# Fitting a nanobody to a charged helical face of a DUF4032 protein

The site on this DUF4032 domain-containing protein from Verrucomicrobiota poses a mixed chemical problem. Its helices carry glutamates and lysines side by side, interspersed with tryptophans, histidines and aliphatic residues. A binder must cover the nonpolar groups while leaving each charge a partner or access to water.

Target sequence: MEENKEMECISVLLKNSTLYREFLLEREEILKHKWIESEKKGYDIGFEKALLDWVINHRSKWLASRRKSMES

Starting nanobody: QVQLVESGGGLVQAGGSLRLSCAASGFTSDNYIMGWYRQAPGKEREFVAAIDWRSGITYYADSVKGRFTISRDNAKNTVYLQMNSLKPEDTAVYYCAVVIFYTSSSFYWTRYWGQGTQVTVSS

This is the structural model for those sequences.
Amino acid sequence: MEENKEMECISVLLKNSTLYREFLLEREEILKHKWIESEKKGYDIGFEKALLDWVINHRSKWLASRRKSMES
Amino acid sequence: QVQLVESGGGLVQAGGSLRLSCAASGFTSDNYIMGWYRQAPGKEREFVAAIDWRSGITYYADSVKGRFTISRDNAKNTVYLQMNSLKPEDTAVYYCAVVIFYTSSSFYWTRYWGQGTQVTVSS
């Protein structure tokens, strides 16, 4: 029982480490996207609008590029 | 250290075209955006167009969308701005810029400017 919970915890930590690293990489891209969209408009558009624009217009292509990079 | 060399400016009649180029050197990061701003007399410097070097995503100011096209040559670390259907309102000094992003511990950036190239559109 406790050994099974330890293995589940270790599995979650390993998954979260990988997912966390991918989240941080995507977060960096979203922040960069927010920065340049704000430069384009001449005011800070805020994180929420940048995230929405990223998800709608860019995320699928970026995720596909990430999967290809990982296969190499 | 970072150097930006613009070229391609000049005088052109309304409706004409020009192509700007900007070669970058003096840095090794691939996490940067490169493009152009412009400044007309008596106005603040404004964004025109840029390309994210890592992703290839392009960005345009609304005032130039459909008329200007940004492109790059990765081998030469050079960005190009094709300006078509030029209007007198496009008259400005065009500045190449590179913005390098640093994201490891916190998000920050550093921007470097070229010396500018004059674009004059006569009616």

Every structure and binding effect described here is computed rather than measured. Numbering runs sequentially along each chain and follows no antibody scheme.

At the start, the binder's CDR3 loop lies against target Glu28, Leu31, Lys32 and Trp35. CDR2 meets target Glu29, Lys32, His33 and their neighbours, while the framework reaches target Glu39 and Lys40. Each trial makes swaps in the parent, the best design so far.

## Trial 1: tyrosine 59 to aspartate, phenylalanine 101 to lysine

Predicted affinity falls sharply. In the parent, Tyr59 in CDR2 hydrogen-bonds to target His33 and lies against His33, Ile36 and Glu37, while Phe101 in CDR3 covers target Lys32 and Trp35. The variant cannot be placed reliably, so its contacts are unknown. Trading both rings for charges plausibly removes much of the nonpolar contact. The starting design remains the parent.

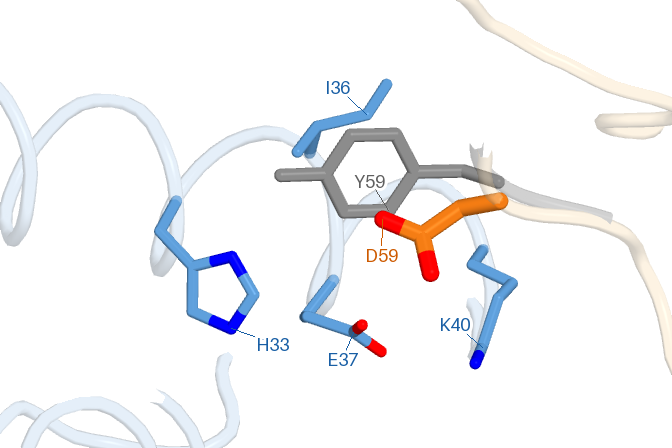
Tyrosine 59 to aspartate, laid onto the parent's pose, with the old side chain gray, the new one orange and target His33, Ile36, Glu37 and Lys40 blue. In every panel, a dashed line is a polar contact in that particular model; the text goes by what most predictions agree on, which may be fewer bonds.

## Trial 2: alanine 50 to tryptophan, valine 99 to methionine

Predicted affinity is about unchanged, and neither swap is kept. Ala50 in CDR2 only grazes target Ile36, whereas tryptophan reaches Trp35, Ile36, Glu39 and Lys40. Met99 in CDR3 rests on target Trp35, as valine does. The pose shifts, however, and framework Phe47 loses target Ile36 and Glu39, so the gains and losses may cancel.

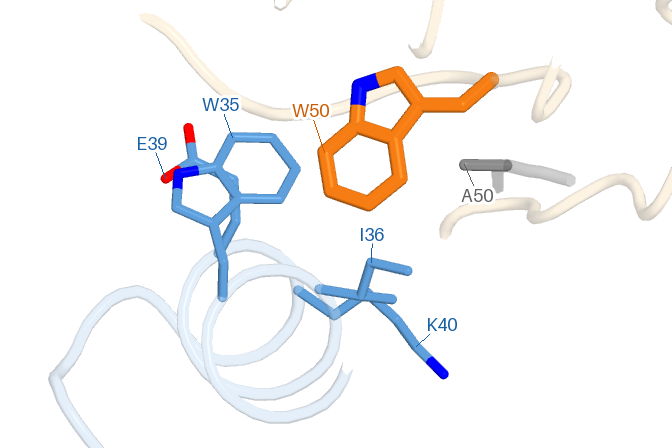
Alanine 50 to tryptophan, with target Trp35, Ile36, Glu39 and Lys40.

## Trial 3: aspartate 52 to tryptophan, isoleucine 57 to glycine, phenylalanine 101 to glutamate

This is a far poorer predicted binder, and the parent stays. In the parent's CDR2, Asp52 forms a salt bridge with target Lys32 and Ile57 touches target His58. Both side chains go, along with the ring on target Trp35. No dependable pose emerges to show which loss matters most.

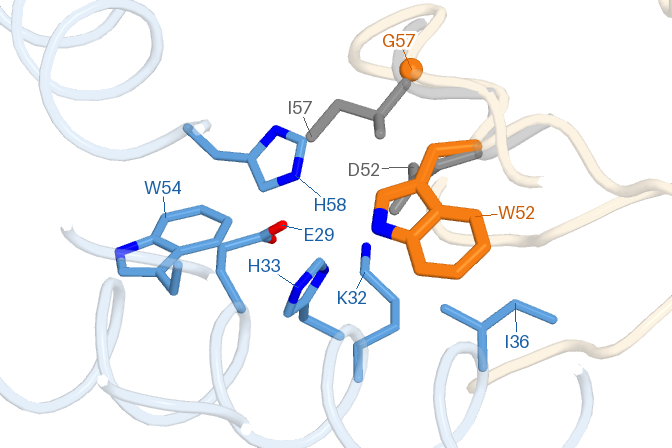
Aspartate 52 to tryptophan and isoleucine 57 to glycine, overlaid on the parent's pose near target Glu29, Lys32 and His58.

## Trial 4: tyrosine 59 to phenylalanine, phenylalanine 107 to tyrosine

The pair is expected to reduce affinity and is dropped. Lacking a hydroxyl, binder Phe59 loses the hydrogen bond to target His33 and touches only Ile36 and Lys40. Tyr107 in CDR3 keeps target Leu31 but loses Lys32. The missing hydrogen bond is a plausible cause, though either swap may contribute.

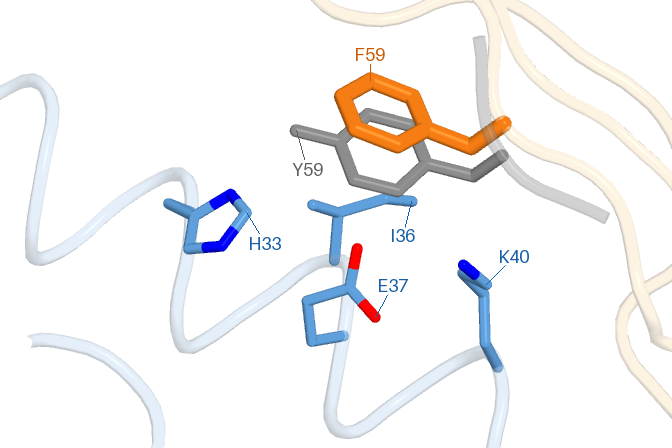
Tyrosine 59 to phenylalanine, beside target His33, Ile36, Glu37 and Lys40.

## Trial 5: aspartate 52 to proline, phenylalanine 101 to tyrosine

Predicted affinity drops steeply, leaving the parent in place. Proline cannot replace the salt bridge to target Lys32 and may distort CDR2, while tyrosine adds a polar group to the ring covering target Trp35. The modelled pose is too uncertain to check either idea.

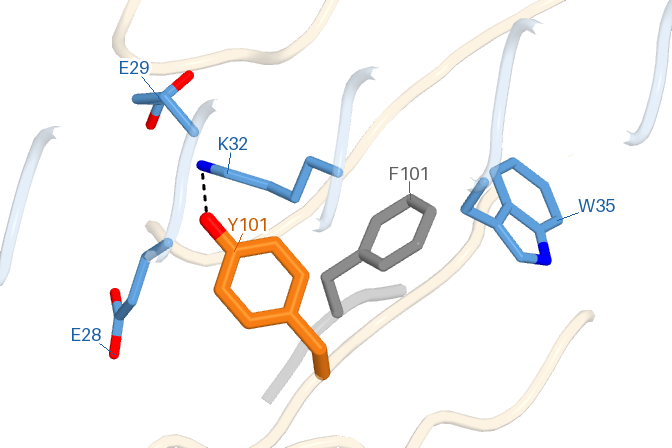
Phenylalanine 101 to tyrosine, with target Glu28, Glu29, Lys32 and Trp35.

## Trial 6: isoleucine 33 to leucine, phenylalanine 101 to tyrosine

The variant is a poorer predicted binder and is set aside. Leu33 in CDR1 keeps target Ile36 and adds Trp35, and binder Tyr101 retains both of phenylalanine's partners. The cost may lie farther off, in CDR2, where Ile57 leaves target His58 and Tyr59 loses its hold on target His33.

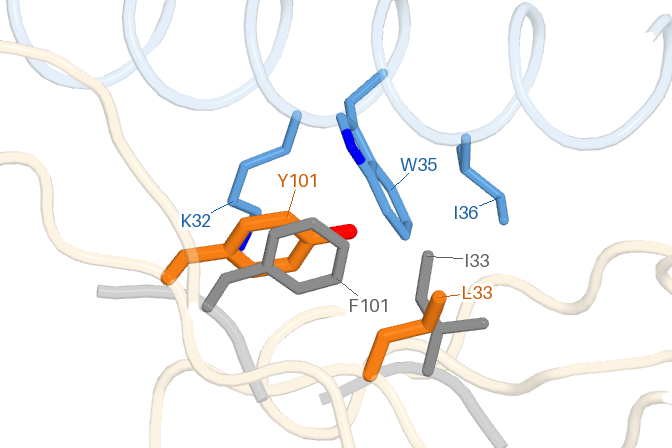
Phenylalanine 101 to tyrosine and isoleucine 33 to leucine, with target Lys32, Trp35 and Ile36.

## Trial 7: valine 99 to glycine, tyrosine 108 to serine, tryptophan 109 to histidine

Predicted affinity hardly moves, so these CDR3 swaps are not kept. Gly99 gives up target Trp35, but binder His109 stays against that ring and adds a hydrogen bond. Binder Ile33 and Arg111 also reach it, perhaps compensating. Binder position 108 has no lasting contact either way.

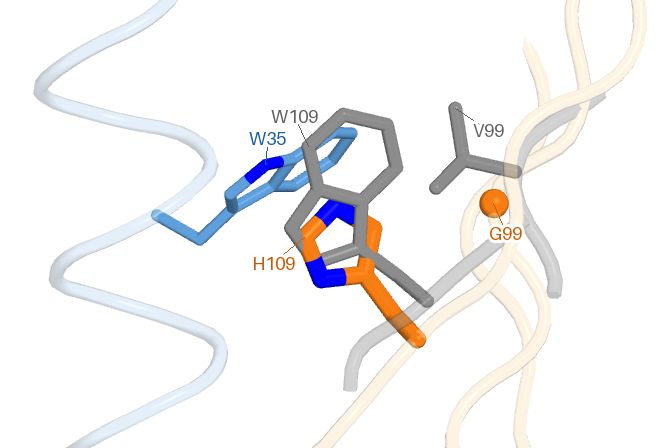
Tryptophan 109 to histidine and valine 99 to glycine, around target Trp35.

## Trial 8: tyrosine 59 to phenylalanine, valine 99 to proline

A large fall in predicted affinity rules this pair out. The hydroxyl that bonds to target His33 is gone again, and no trustworthy pose results. Since binder position 99 accepts methionine and glycine in other combinations, proline's backbone constraint may be an added burden.

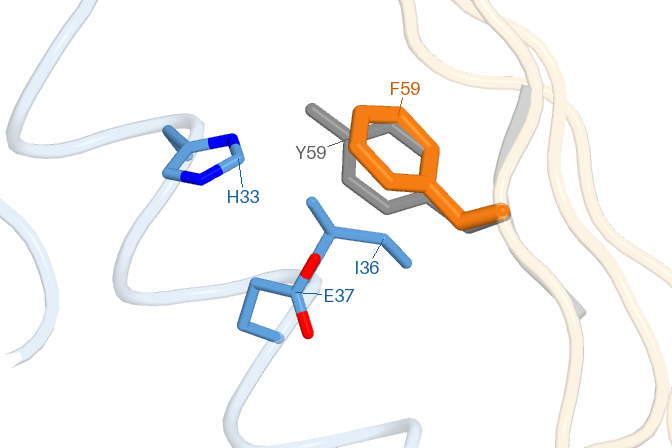
Tyrosine 59 to phenylalanine, superimposed on the parent's pose with target His33, Ile36 and Glu37.

## Trial 9: isoleucine 57 to glutamine, phenylalanine 101 to tyrosine

Predicted affinity falls, and the parent stands. Binder Gln57 loses target His58, while Tyr101 still covers target Lys32 and Trp35. Binder Arg54 gains a salt bridge to target Glu28, but Tyr59 loses its hydrogen bond to target His33. That loss also occurs in trial 6, hinting that Tyr101 disturbs how CDR2 sits.

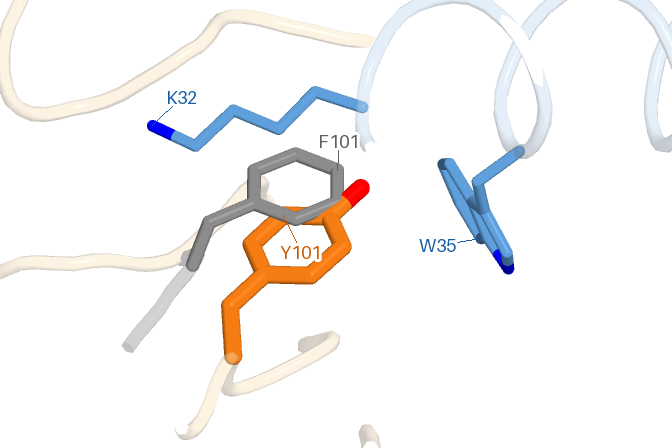
Phenylalanine 101 to tyrosine, beside target Lys32 and Trp35.

## Trial 10: phenylalanine 101 to lysine, threonine 103 to arginine

These swaps are expected to reduce affinity and are discarded. Binder Lys101 leaves target Lys32 and Trp35 to form a salt bridge with Glu28. Thr103 in the parent's CDR3 hydrogen-bonds to that glutamate, but arginine finds no stable partner. The new ion pair apparently does not repay the lost packing and hydrogen bond.

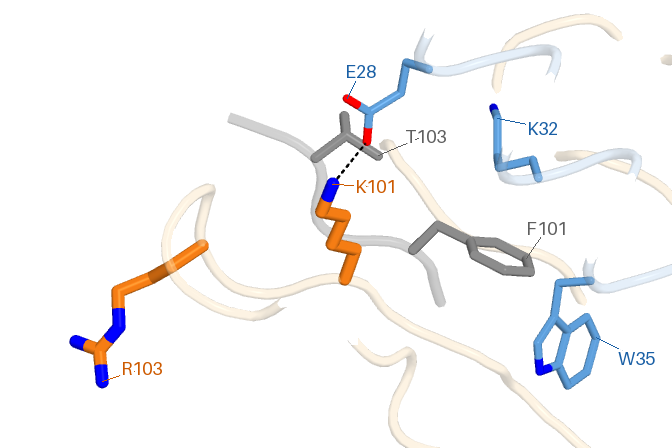
Phenylalanine 101 to lysine and threonine 103 to arginine, with target Glu28, Lys32 and Trp35.

## Trial 11: arginine 54 to aspartate, tyrosine 59 to valine

The result is a much poorer predicted binder, and the parent is retained. Arg54 in CDR2 pairs with target Glu29, which aspartate could repel. Valine has neither the reach nor the hydroxyl that tyrosine offers target His33. Without a reliable pose, both explanations remain inferences.

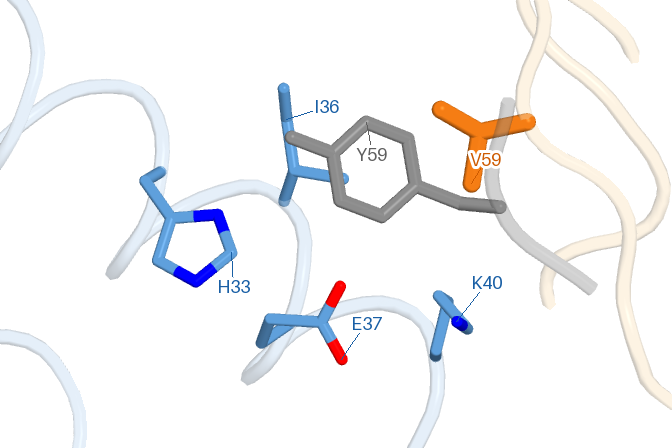
Tyrosine 59 to valine, with target His33, Ile36, Glu37 and Lys40.

## Trial 12: threonine 103 to serine, arginine 111 to isoleucine

Predicted affinity holds roughly level, and the parent stays. Serine preserves the hydrogen bond and packing with target Glu28, suggesting that threonine's methyl group matters little. Ile111 in CDR3 loses the salt bridge to target Glu39, which seems dispensable in this combination.

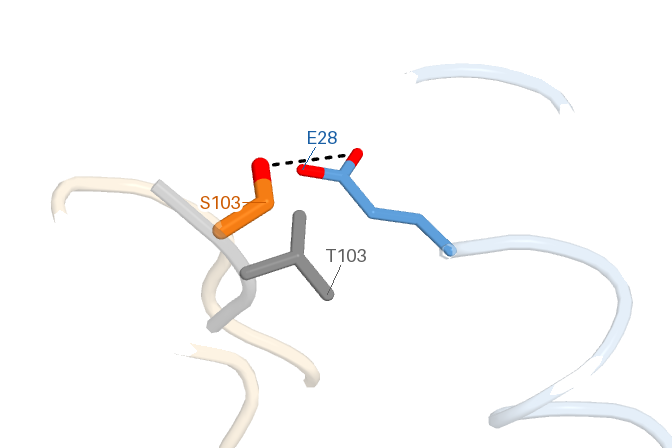
Threonine 103 to serine, beside target Glu28.

## Trial 13: serine 55 to leucine, serine 105 to arginine

Predicted affinity rises, and this variant becomes the parent. Neither serine contacts the target consistently. Leu55 in CDR2 now nestles against target Trp54 and Trp62, with a backbone hydrogen bond to target Lys61, while Arg105 in CDR3 remains unpartnered. Leucine's nonpolar surface suits the two indole rings and is the likelier source of the gain, although the swaps are not tested separately.

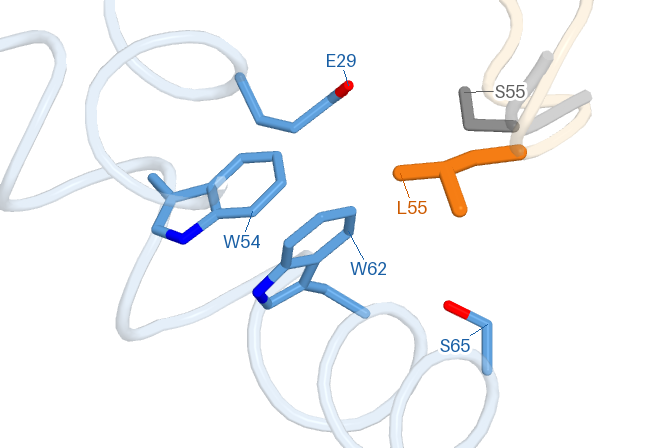
Serine 55 to leucine, with target Glu29, Trp54, Trp62 and Ser65.

## Trial 14: phenylalanine 101 to tyrosine, threonine 103 to tyrosine

Against the new parent, predicted affinity falls heavily, and both swaps are dropped. A bulky ring replaces the small residue bonded to target Glu28, close to another tyrosine in place of the ring on target Trp35. Crowding is possible, but the variant has no convincing placement to confirm it.

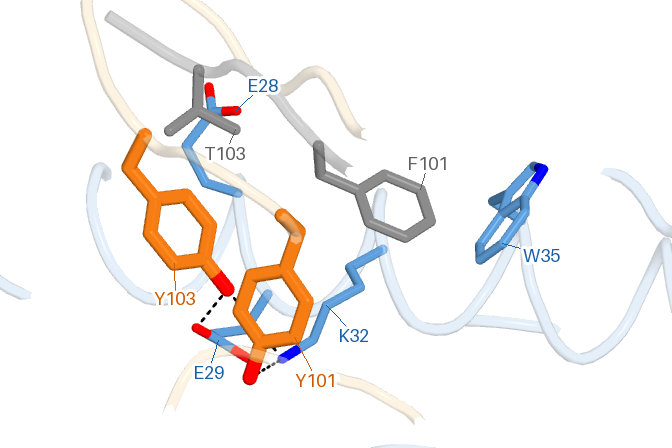
Threonine 103 to tyrosine and phenylalanine 101 to tyrosine, with target Glu28, Glu29, Lys32 and Trp35.

## Trial 15: leucine 55 to proline, tyrosine 59 to lysine, phenylalanine 107 to tyrosine

This set is expected to reduce affinity greatly and is not carried forward. It alters the binder's partners for target Trp54 and Trp62, for His33, and for Leu31 and Lys32 all at once. The new contacts cannot be modelled with confidence, so no single swap takes the blame.

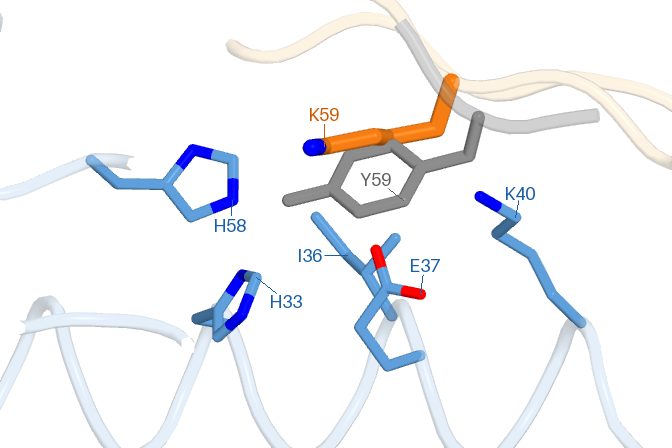
Tyrosine 59 to lysine, with target His33, Ile36, Glu37, Lys40 and His58.

## Trial 16: aspartate 52 to glutamine, valine 99 to threonine, isoleucine 100 to leucine

The variant is a better predicted binder, and all three swaps enter the parent. Binder Asp52 pairs with target Lys32 but sits near the like charge of Glu29. Neutral glutamine gives up the salt bridge and hydrogen-bonds to that glutamate instead. In CDR3, Thr99 stays on target Trp35, and position 100 still has no persistent contact. In CDR1, Asn31 gains packing against target Lys32, and Ile33 moves from that lysine to target Trp35. Relief of repulsion is a plausible explanation, but the other swaps may share the credit.

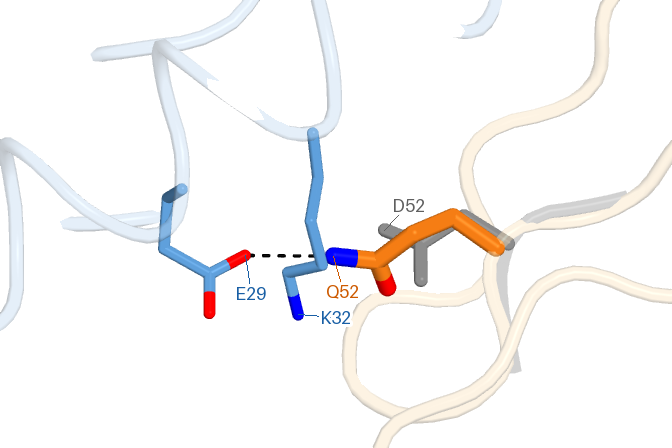
Aspartate 52 to glutamine, with target Glu29 and Lys32.

## Trial 17: tyrosine 59 to methionine, phenylalanine 101 to tryptophan, arginine 111 to tyrosine

Predicted affinity falls far below that of the parent, which stays. Methionine cannot reproduce the hydroxyl's bond to target His33, tryptophan may be too large beside target Lys32 and Trp35, and tyrosine lacks the charge that pairs with target Glu39. The pose is too doubtful to separate these effects.

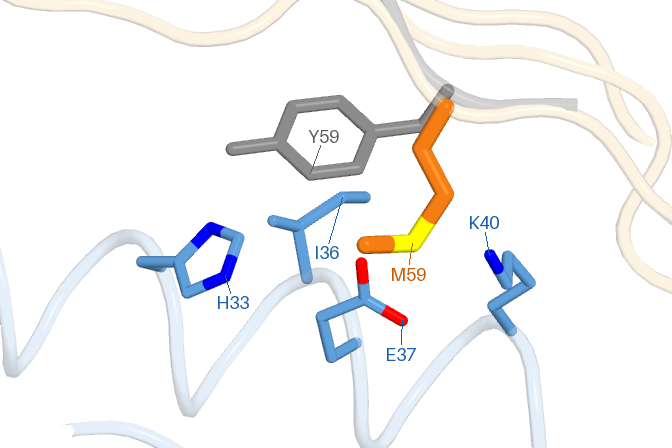
Tyrosine 59 to methionine, laid onto the parent's pose with target His33, Ile36, Glu37 and Lys40.

## Trial 18: leucine 55 to asparagine, threonine 103 to arginine, tryptophan 109 to tyrosine

This is a poorer predicted binder and is not kept. Polar Asn55 lets go of target Trp54, Trp62 and Lys61, and binder Arg103 only brushes target Leu25 and Glu28. Binder Ala50 and Ile57 also lose packing. Tyr109 stays on target Trp35 and adds a hydrogen bond, so the other two swaps seem the likelier causes.

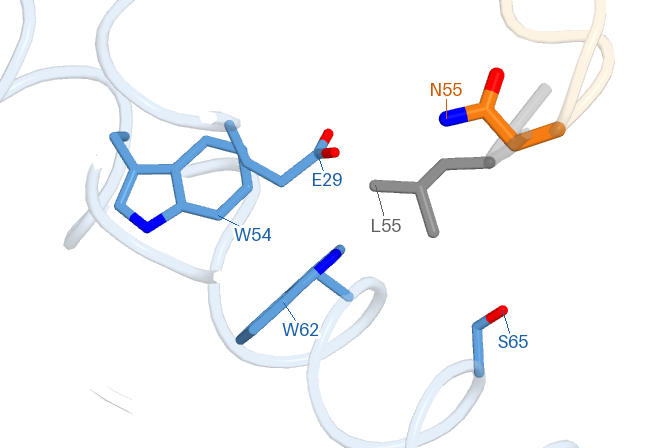
Leucine 55 to asparagine, with target Glu29, Trp54, Trp62 and Ser65.

## The resulting design

The best design comes from trial 16. It carries aspartate 52 to glutamine, serine 55 to leucine, valine 99 to threonine, isoleucine 100 to leucine and serine 105 to arginine. It is a far better predicted binder than the start, though its interface is modelled with only moderate confidence.

Final sequence: QVQLVESGGGLVQAGGSLRLSCAASGFTSDNYIMGWYRQAPGKEREFVAAIQWRLGITYYADSVKGRFTISRDNAKNTVYLQMNSLKPEDTAVYYCAVTLFYTSRSFYWTRYWGQGTQVTVSS

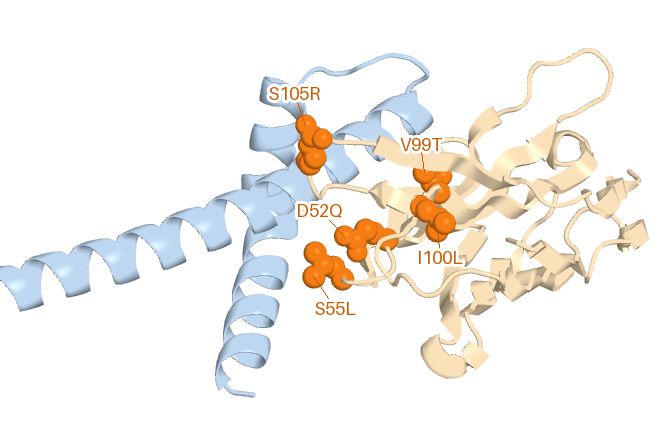
The whole final complex, with the target pale blue, the binder pale orange and side chains that differ from the start as orange spheres.

## What this target wants from a binder

The predictions favor nonpolar cover for the target's tryptophans, flanked by neutral hydrogen-bonding groups. Because swaps always come in combination, each positional preference is an inference.

In CDR2, they favor leucine at 55 against target Trp54 and Trp62, glutamine at 52 beside target Glu29 and Lys32, and isoleucine at 57 on target His58. Tyrosine at 59 supplies both a ring for target Ile36 and a hydroxyl for target His33. In CDR3, they favor phenylalanines at 101 and 107 across target Leu31, Lys32 and Trp35, and a small hydroxyl residue at 103 for target Glu28. Binder positions 99, 109 and 111 appear more forgiving.

Every variant that replaces binder Tyr59 or Phe101 has lower predicted affinity, even with a similar ring. The predictions also disfavor combinations with proline at binder positions 52, 55 or 99, a large residue at 103, or aspartate at 54. On this charged surface, trading good packing for a salt bridge brings no predicted benefit.